# Mutating a nanobody against a DUF493 protein

The target is a DUF493 domain-containing protein from Alteromonadaceae: MENQIEYQFPSEPQAYRFLNTVSHFDCEGLVVKYGQSSRHVKVKYRYAVGEFDGTLSKLDDLARELAGEEVS

The starting binder is a nanobody: QVQLVESGGGSVQAGGSLRLSCAASGNTSRLFAMGWFRQGPGKEREGVASIVRVVGTTYYTDSVKGRFTISQDNAKNTIYLQMNSLKPEDTAMYFCAGEDLDPPPRPGPEGFDYWGRGTQVTVSS

This is the structural model for those sequences.
Amino acid sequence: MENQIEYQFPSEPQAYRFLNTVSHFDCEGLVVKYGQSSRHVKVKYRYAVGEFDGTLSKLDDLARELAGEEVS
Amino acid sequence: QVQLVESGGGSVQAGGSLRLSCAASGNTSRLFAMGWFRQGPGKEREGVASIVRVVGTTYYTDSVKGRFTISQDNAKNTIYLQMNSLKPEDTAMYFCAGEDLDPPPRPGPEGFDYWGRGTQVTVSS
């Protein structure tokens, strides 16, 4: 399975901190890059069907710590 | 303010192990990341390992990969450094450091805002 999420942040430093931290996640198929602006970060990754996937929880926790939100 | 207190340093023979601890106190909700730096005699301070608190993502300098493990117990506001297969070149003063959430990130030791007093690790041949 593949997941793609974009997050927005109140500032460029917060977006950078998110991007830099996520780039070191240990998950398959990871692509992380700026999205529609320097305050947006796109994340793509794969996860195995039927196994625990903590990557989404980690992304949401990190975004919340940095005052970011998922873009609908 | 955040205070960092290291413990667990000492002397061991090459091939031995030590476990360092760093307890954080004060306004610990400010901490984005914590980590370990070291400074050997006549050398510059270098990063060893770090961990991002909320997600547990870790970093290691190449010379310690596979030998050192950083971990955290967030309930105790404490990080640990398990140091295995120690070598004489690991001899250094080891410092706990904390990165504040607010300032823009900066590379290297300048990106860390809080520092412990250090604990000595000595590895003999």
């Amino acid at each position: 399975m593949e997941n793609q999420i974009e997050y927005q942040f109140p500032s460029e430093p917060q977006a950078y901190r998110f991007l830099n931290t996520v780039s070191h996640f240990d998950c398959e198929g990871l692509v992380v890059k700026y999205g529609q602006s320097s305050r947006h970060v796109k994340v793509k990754y794969r996860y195995a069907v039927g196994e625990f996937d903590g990557t989404l929880s980690k992304l949401d926790d990190l975004a919340r710590e940095l005052a970011g939100e998922e873009v609908s | 303010q955040v205070q960092l207190v290291e413990s667990g340093g000492g002397s061991v023979q090459a091939g031995g192990s030590l476990r360092l601890s760093c307890a954080a106190s004060g306004n610990t909700s400010r901490l984005f990341a914590m980590g370990w730096f070291r400074q050997g005699p006549g050398k510059e301070r270098e990063g060893v390992a770090s961990i991002v608190r909320v997600v547990g993502t870790t970093y290691y300098t190449d010379s310690v990969k596979g030998r050192f493990t950083i971990s955290q117990d967030n309930a105790k506001n404490t990080i640990y450094l398990q140091m295995n297969s120690l070598k004489p070149e690991d001899t250094a003063m080891y410092f706990c450091a904390g990165e504040d959430l607010d300032p823009p990130p900066r590379p290297g030791p300048e990106g860390f805002d809080y520092w412990g007093r250090g604990t000595q690790v000595t590895v003999s041949s």

The target site is mostly helical, with one stretch between Pro13 and the loop residue Phe25 and another between Lys58 and Leu66. The nanobody meets it with its three binding loops, CDR1, CDR2 and CDR3. Numbering runs sequentially along each chain, and mutations are always in the binder. All structures and outcomes here are computed, and none has been confirmed by experiment.

## Candidate 1

Problem: Val55 in CDR2 rests against target Phe25, Lys58 and Leu62. What does Val55 to Phe do?

Solution: Computed binding goes down, and no reliable pose emerges. The aromatic ring is probably too large for the space valine fills.

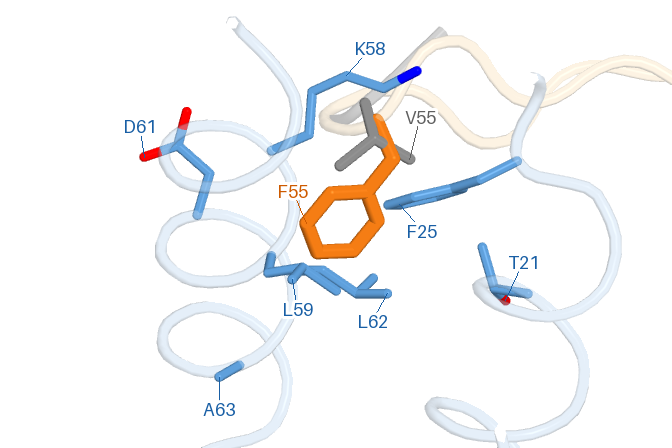
Val55 to Phe overlaid on the earlier pose near target Phe25, Lys58 and Leu62, with the old side chain gray, the new one orange and the target's residues blue. Here and below, any dashes link polar atoms that lie close in one sampled model; some don't hold up in repeat predictions, and the text doesn't count them.

## Candidate 2

Problem: Val54 touches target Asp61, Leu62 and Glu65; Thr57, target His24 and Phe25; and Pro105, target Pro13, Tyr16 and Arg17. What if Val54 to Asn, Thr57 to Phe and Pro105 to Tyr accompany Val55 to Phe?

Solution: The modelled interaction gets weaker than in the starting design. The pose is uncertain, though three added aromatic rings may crowd the interface.

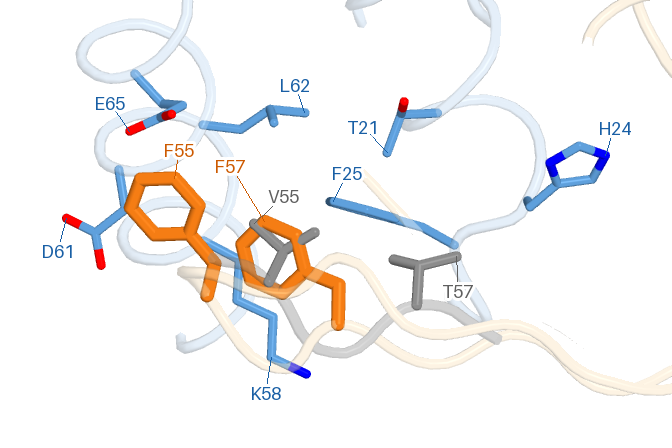
Val55 to Phe and Thr57 to Phe near target His24, Phe25 and Leu62.

## Candidate 3

Problem: Tyr59 in CDR2 lies against target His24. In CDR3, Asp102 grazes target Arg17, to which the Pro103 backbone hydrogen-bonds. How do Tyr59 to Leu, Asp102 to Asn and Pro103 to Val fare?

Solution: Computed binding goes up sharply, making this the best design so far. Leu59 only brushes target His24, Asn102 makes no lasting contact, and Val103 keeps the backbone bond. These contacts do not explain the gain, and no single mutation can be credited.

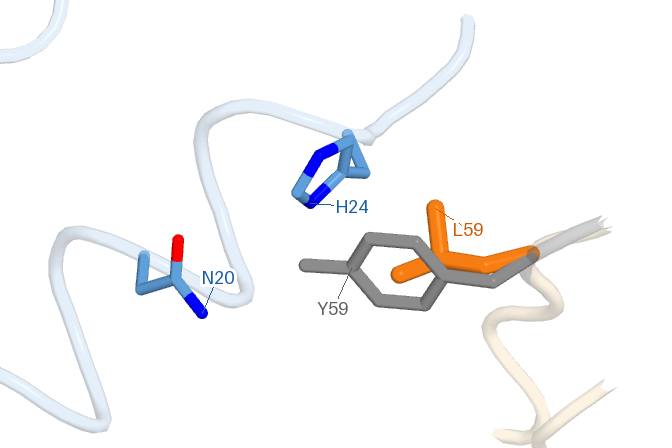
Tyr59 to Leu beside target Asn20 and His24.

## Candidate 4

Problem: Phe32 in CDR1 contacts target Arg17, Leu62 and Leu66. The Leu101 backbone bonds to that arginine, and Pro105 sits on target Pro13, Tyr16 and Arg17. What follows from Phe32 to Ile, Leu101 to Phe and Pro105 to Ala?

Solution: The modelled interaction gets much weaker, with no dependable pose. Shrinking two packing residues while enlarging another side chain plausibly spoils the fit around the arginine.

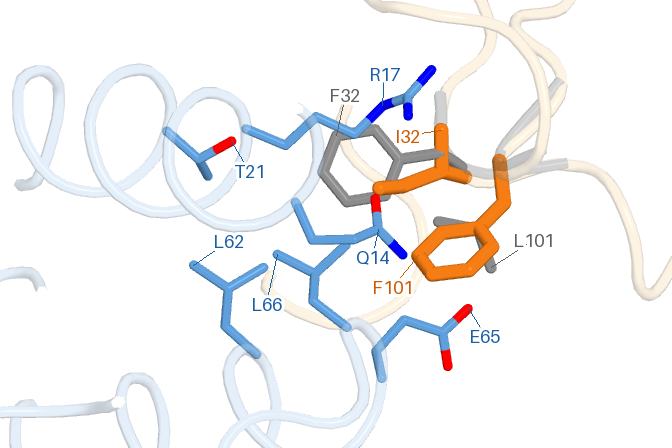
Phe32 to Ile and Leu101 to Phe, overlaid on the earlier pose near target Arg17 and Leu66.

## Candidate 5

Problem: Leu101 in CDR3 holds target Arg17 through a backbone hydrogen bond. What is the effect of Leu101 to Ile?

Solution: Computed binding goes up, and the mutation is carried forward. Ile101 keeps the bond and also packs against target Glu65 and Leu66. Isoleucine matches leucine in size but branches closer to the backbone, a shape that seems to suit this helix surface better.

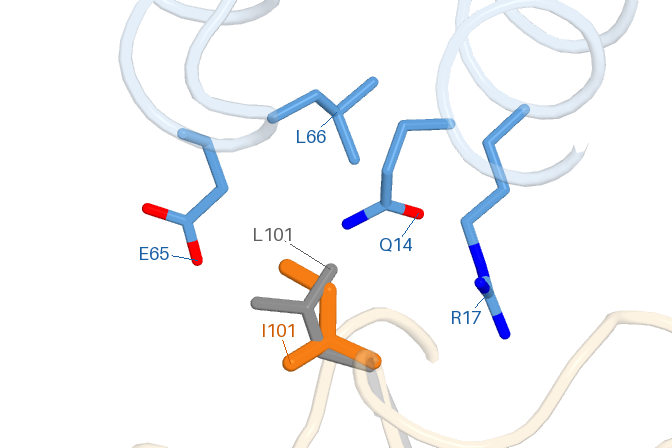
Leu101 to Ile with target Arg17, Glu65 and Leu66.

## Candidate 6

Problem: Phe32 and Val54 share target Leu62, Val52 touches target Thr21, and Leu59 now rests on target His24. What happens with Phe32 to Leu, Val52 to Pro, Val54 to Thr and Leu59 to His?

Solution: Computed binding goes down steeply, and the binder cannot be placed with confidence. Lost hydrophobic packing or a proline distorting CDR2 could be responsible.

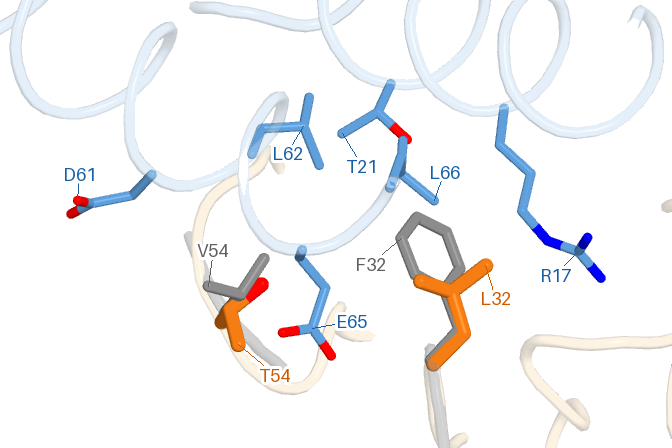
Phe32 to Leu and Val54 to Thr, overlaid on the earlier pose near target Arg17, Leu62 and Glu65.

## Candidate 7

Problem: Ile101 bonds to target Arg17 and lies against target Glu65 and Leu66. How does Ile101 to Glu compare?

Solution: The modelled interaction gets weaker. Glu101 retains those contacts but brings its negative charge close to target Glu65. Repulsion between the two acids is the likely cost, even with an arginine nearby.

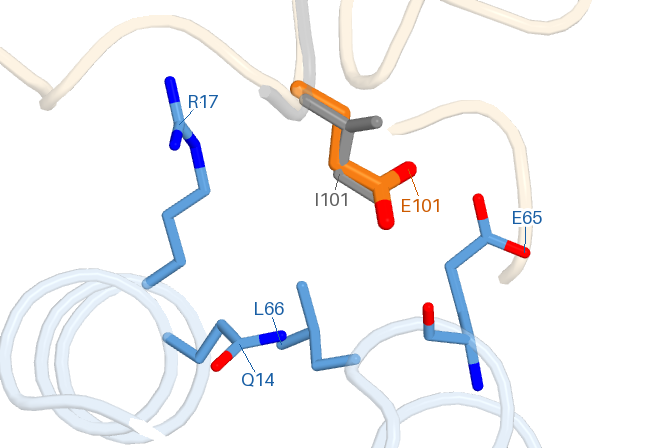
Ile101 to Glu among target Arg17, Glu65 and Leu66.

## Candidate 8

Problem: Val54 in CDR2 spans target Asp61, Leu62 and Glu65. What comes of Val54 to Ala?

Solution: Computed binding goes down. Ala54 reaches only target Glu65, which suggests that valine's two extra carbons provide useful packing against the other two residues.

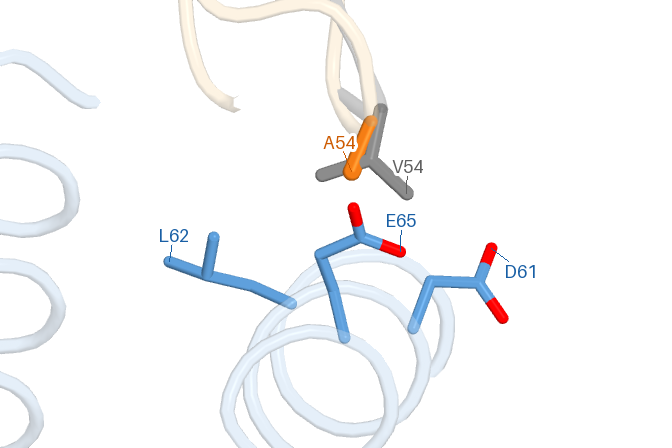
Val54 to Ala facing target Asp61, Leu62 and Glu65.

## Candidate 9

Problem: Phe32 contacts target Arg17, Leu62 and Leu66, while Thr57 and Leu59 touch target His24. What do Phe32 to Leu, Thr57 to Pro and Leu59 to Ser do together?

Solution: The modelled interaction gets far weaker, leaving no trustworthy pose. Smaller side chains may leave gaps, and proline, which lacks a backbone hydrogen-bond donor, may disturb CDR2.

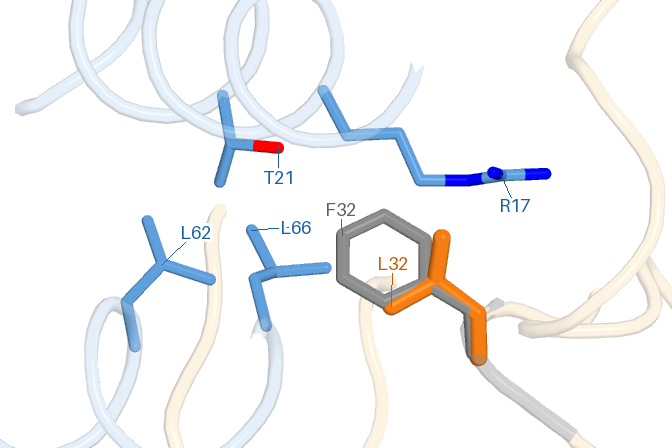
Phe32 to Leu, overlaid on the earlier pose near target Arg17, Leu62 and Leu66.

## Candidate 10

Problem: In CDR3, the Asp100 and Ile101 backbones bond to target Arg17, Ile101 also meets target Glu65 and Leu66, and Pro104 skims target Pro13 and Arg17. How do Asp100 to Ser, Ile101 to Val and Pro104 to Val perform?

Solution: Computed binding goes down a long way. Ser100 loses its hydrogen bond, Val101 keeps its bond but loses its packing, and Val104 stays marginal. The two losses probably outweigh a new contact between Phe32 and target Glu65.

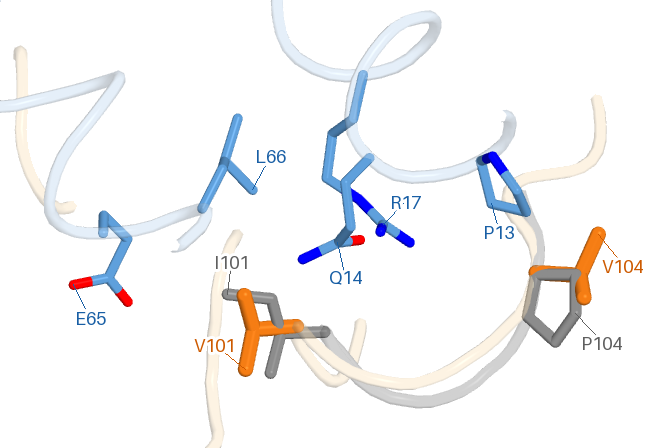
Ile101 to Val and Pro104 to Val near target Pro13, Arg17 and Leu66.

## Candidate 11

Problem: Thr57 and Leu59 contact target His24, while Arg30 in CDR1 and Asp113 in CDR3 have no steady target partner. What results from Arg30 to Val, Thr57 to Val, Leu59 to Tyr and Asp113 to Gln?

Solution: The modelled interaction gets stronger, and all four mutations enter the best design so far. Val57 packs against target Thr21 and Phe25, the restored Tyr59 lies on target His24, and Val30 and Gln113 make no lasting contact. Trading threonine's hydroxyl for a methyl may suit the target's phenylalanine ring, although that change is not tested alone.

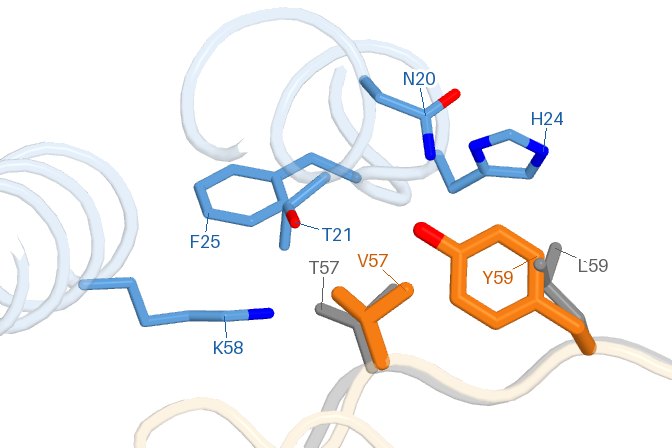
Thr57 to Val and Leu59 to Tyr beside target Thr21, His24 and Phe25.

## Candidate 12

Problem: Glu99 forms a salt bridge with target Arg17, which Ile101 and Pro105 also contact, and Val57 touches target Thr21 and Phe25. What about Val57 to Asn, Glu99 to Tyr, Ile101 to Ser and Pro105 to Trp?

Solution: Computed binding goes down heavily, and the pose is unresolved. Removing the charge pair, making two hydrophobic residues polar and adding a bulky tryptophan could each contribute.

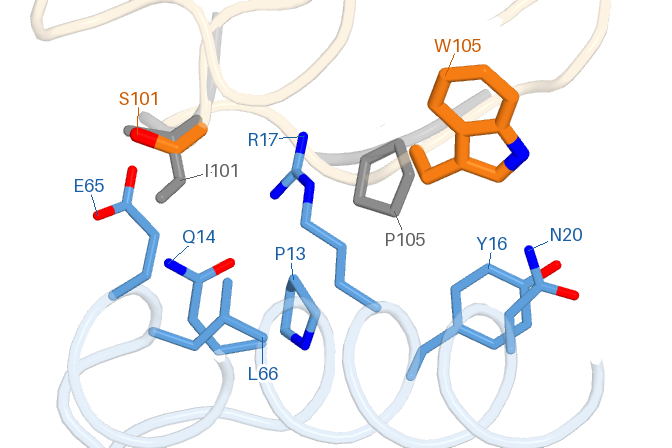
Pro105 to Trp and Ile101 to Ser, overlaid on the earlier pose near target Tyr16, Arg17 and Leu66.

## Candidate 13

Problem: Ile101 engages target Arg17, Glu65 and Leu66, whereas Asn102, Gly111 and Gln113, also in CDR3, lack steady target contacts. What is the result of Ile101 to Leu, Asn102 to Glu, Gly111 to Ala and Gln113 to Val?

Solution: The modelled interaction gets much weaker. Leu101 loses only target Leu66, and the other three still have no steady partner. Undoing candidate 5 probably explains part of the drop, but the contacts do not account for its size.

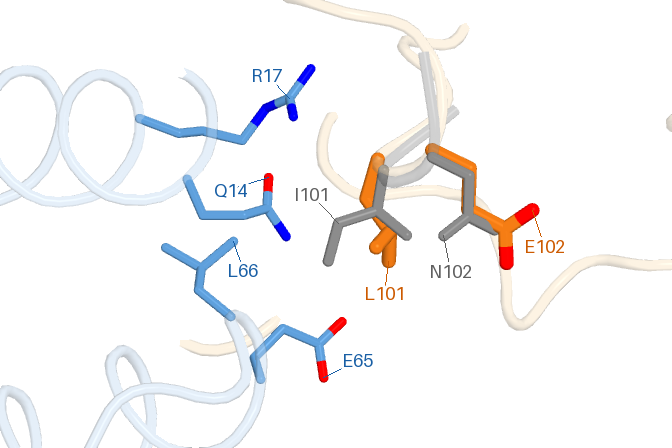
Ile101 to Leu and Asn102 to Glu with target Arg17, Glu65 and Leu66.

## Candidate 14

Problem: Asn102 has no persistent contact with the target. What does Asn102 to Glu do alone?

Solution: Computed binding is essentially unchanged, and Asn102 stays. Glu102 does not engage the target either, so this mutation by itself is unlikely to explain candidate 13.

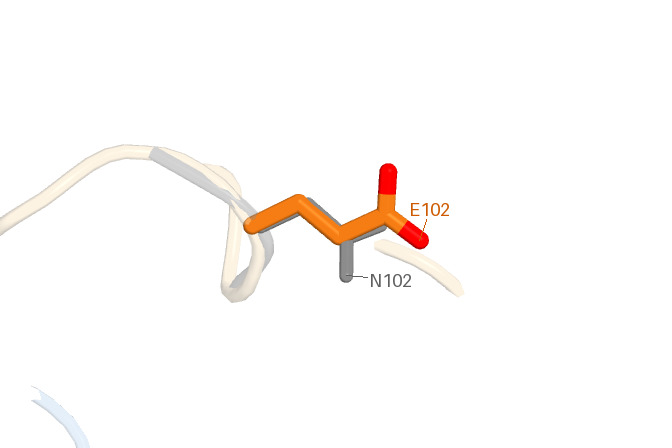
Asn102 to Glu, with no target residue near enough to draw.

## Candidate 15

Problem: Phe32, Pro105 and the Asp100 backbone all meet target Arg17, and Val52 touches target Thr21. How does the design respond to Phe32 to Leu, Val52 to Ser, Asp100 to Tyr and Pro105 to Asp?

Solution: Computed binding goes down sharply, with no reliable placement of the binder. Lost packing around target Arg17 and Thr21 is a plausible cause, though the four effects cannot be separated.

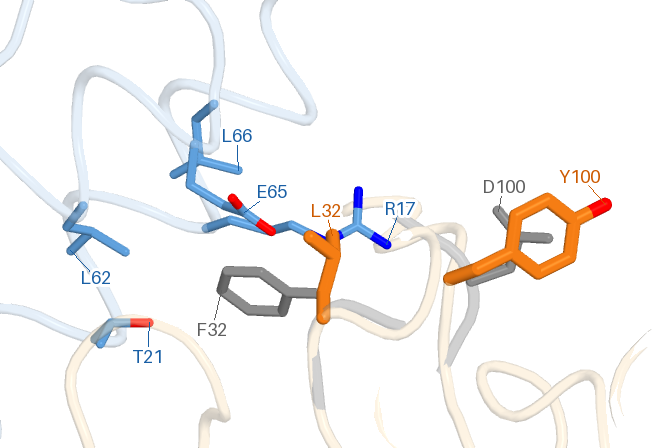
Phe32 to Leu and Asp100 to Tyr, overlaid on the earlier pose near target Arg17, Thr21 and Leu62.

## Candidate 16

Problem: Val55 sits against target Phe25, Lys58 and Leu62. What happens with Val55 to Thr?

Solution: The modelled interaction gets weaker. Thr55 keeps target Phe25 and Leu62 but loses the lysine. Threonine is shaped like valine, so its polar hydroxyl is the likely problem. Together with candidate 1, this suggests a spot for a small, nonpolar side chain.

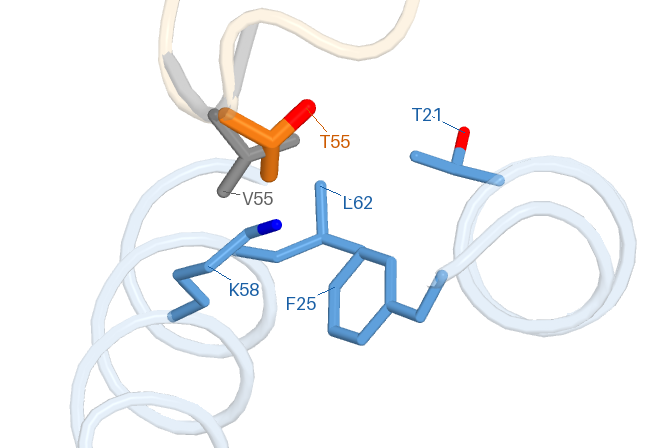
Val55 to Thr near target Phe25, Lys58 and Leu62.

## What this target wants from a binder

The best design overall is candidate 11: QVQLVESGGGSVQAGGSLRLSCAASGNTSVLFAMGWFRQGPGKEREGVASIVRVVGVTYYTDSVKGRFTISQDNAKNTIYLQMNSLKPEDTAMYFCAGEDINVPPRPGPEGFQYWGRGTQVTVSS

Its computed binding is far stronger than that of the starting design, and its interface is predicted with confidence. It carries Arg30 to Val, Thr57 to Val, Leu101 to Ile, Asp102 to Asn, Pro103 to Val and Asp113 to Gln.

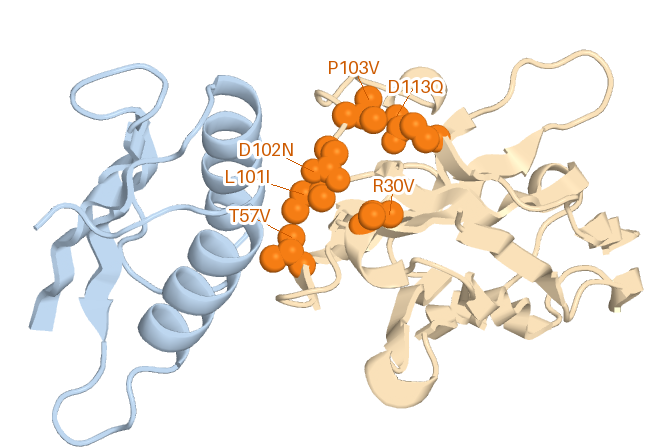
The final complex, with the target pale blue, the binder pale orange and side chains that differ from the start as orange spheres.

The predictions favor a binder that surrounds target Arg17. Glu99 supplies the opposite charge, the backbones of Asp100, Ile101 and Val103 supply hydrogen bonds, and the rings of Phe32 and Pro105 pack against it. Every candidate that replaces either ring loses computed binding, although always alongside other mutations.

Elsewhere they favor hydrophobic side chains of closely matched size. Single mutations support isoleucine at binder position 101, against target Glu65 and Leu66, and valine at binder positions 54 and 55, around target Leu62. Val52, Val57 and Tyr59 cover target Thr21, His24 and Phe25, with less direct evidence for each choice. Binder position 102 accepts either asparagine or glutamate.

The predictions argue against giving the binder an acid at position 101, a smaller side chain at 54, or a bulky or polar one at 55.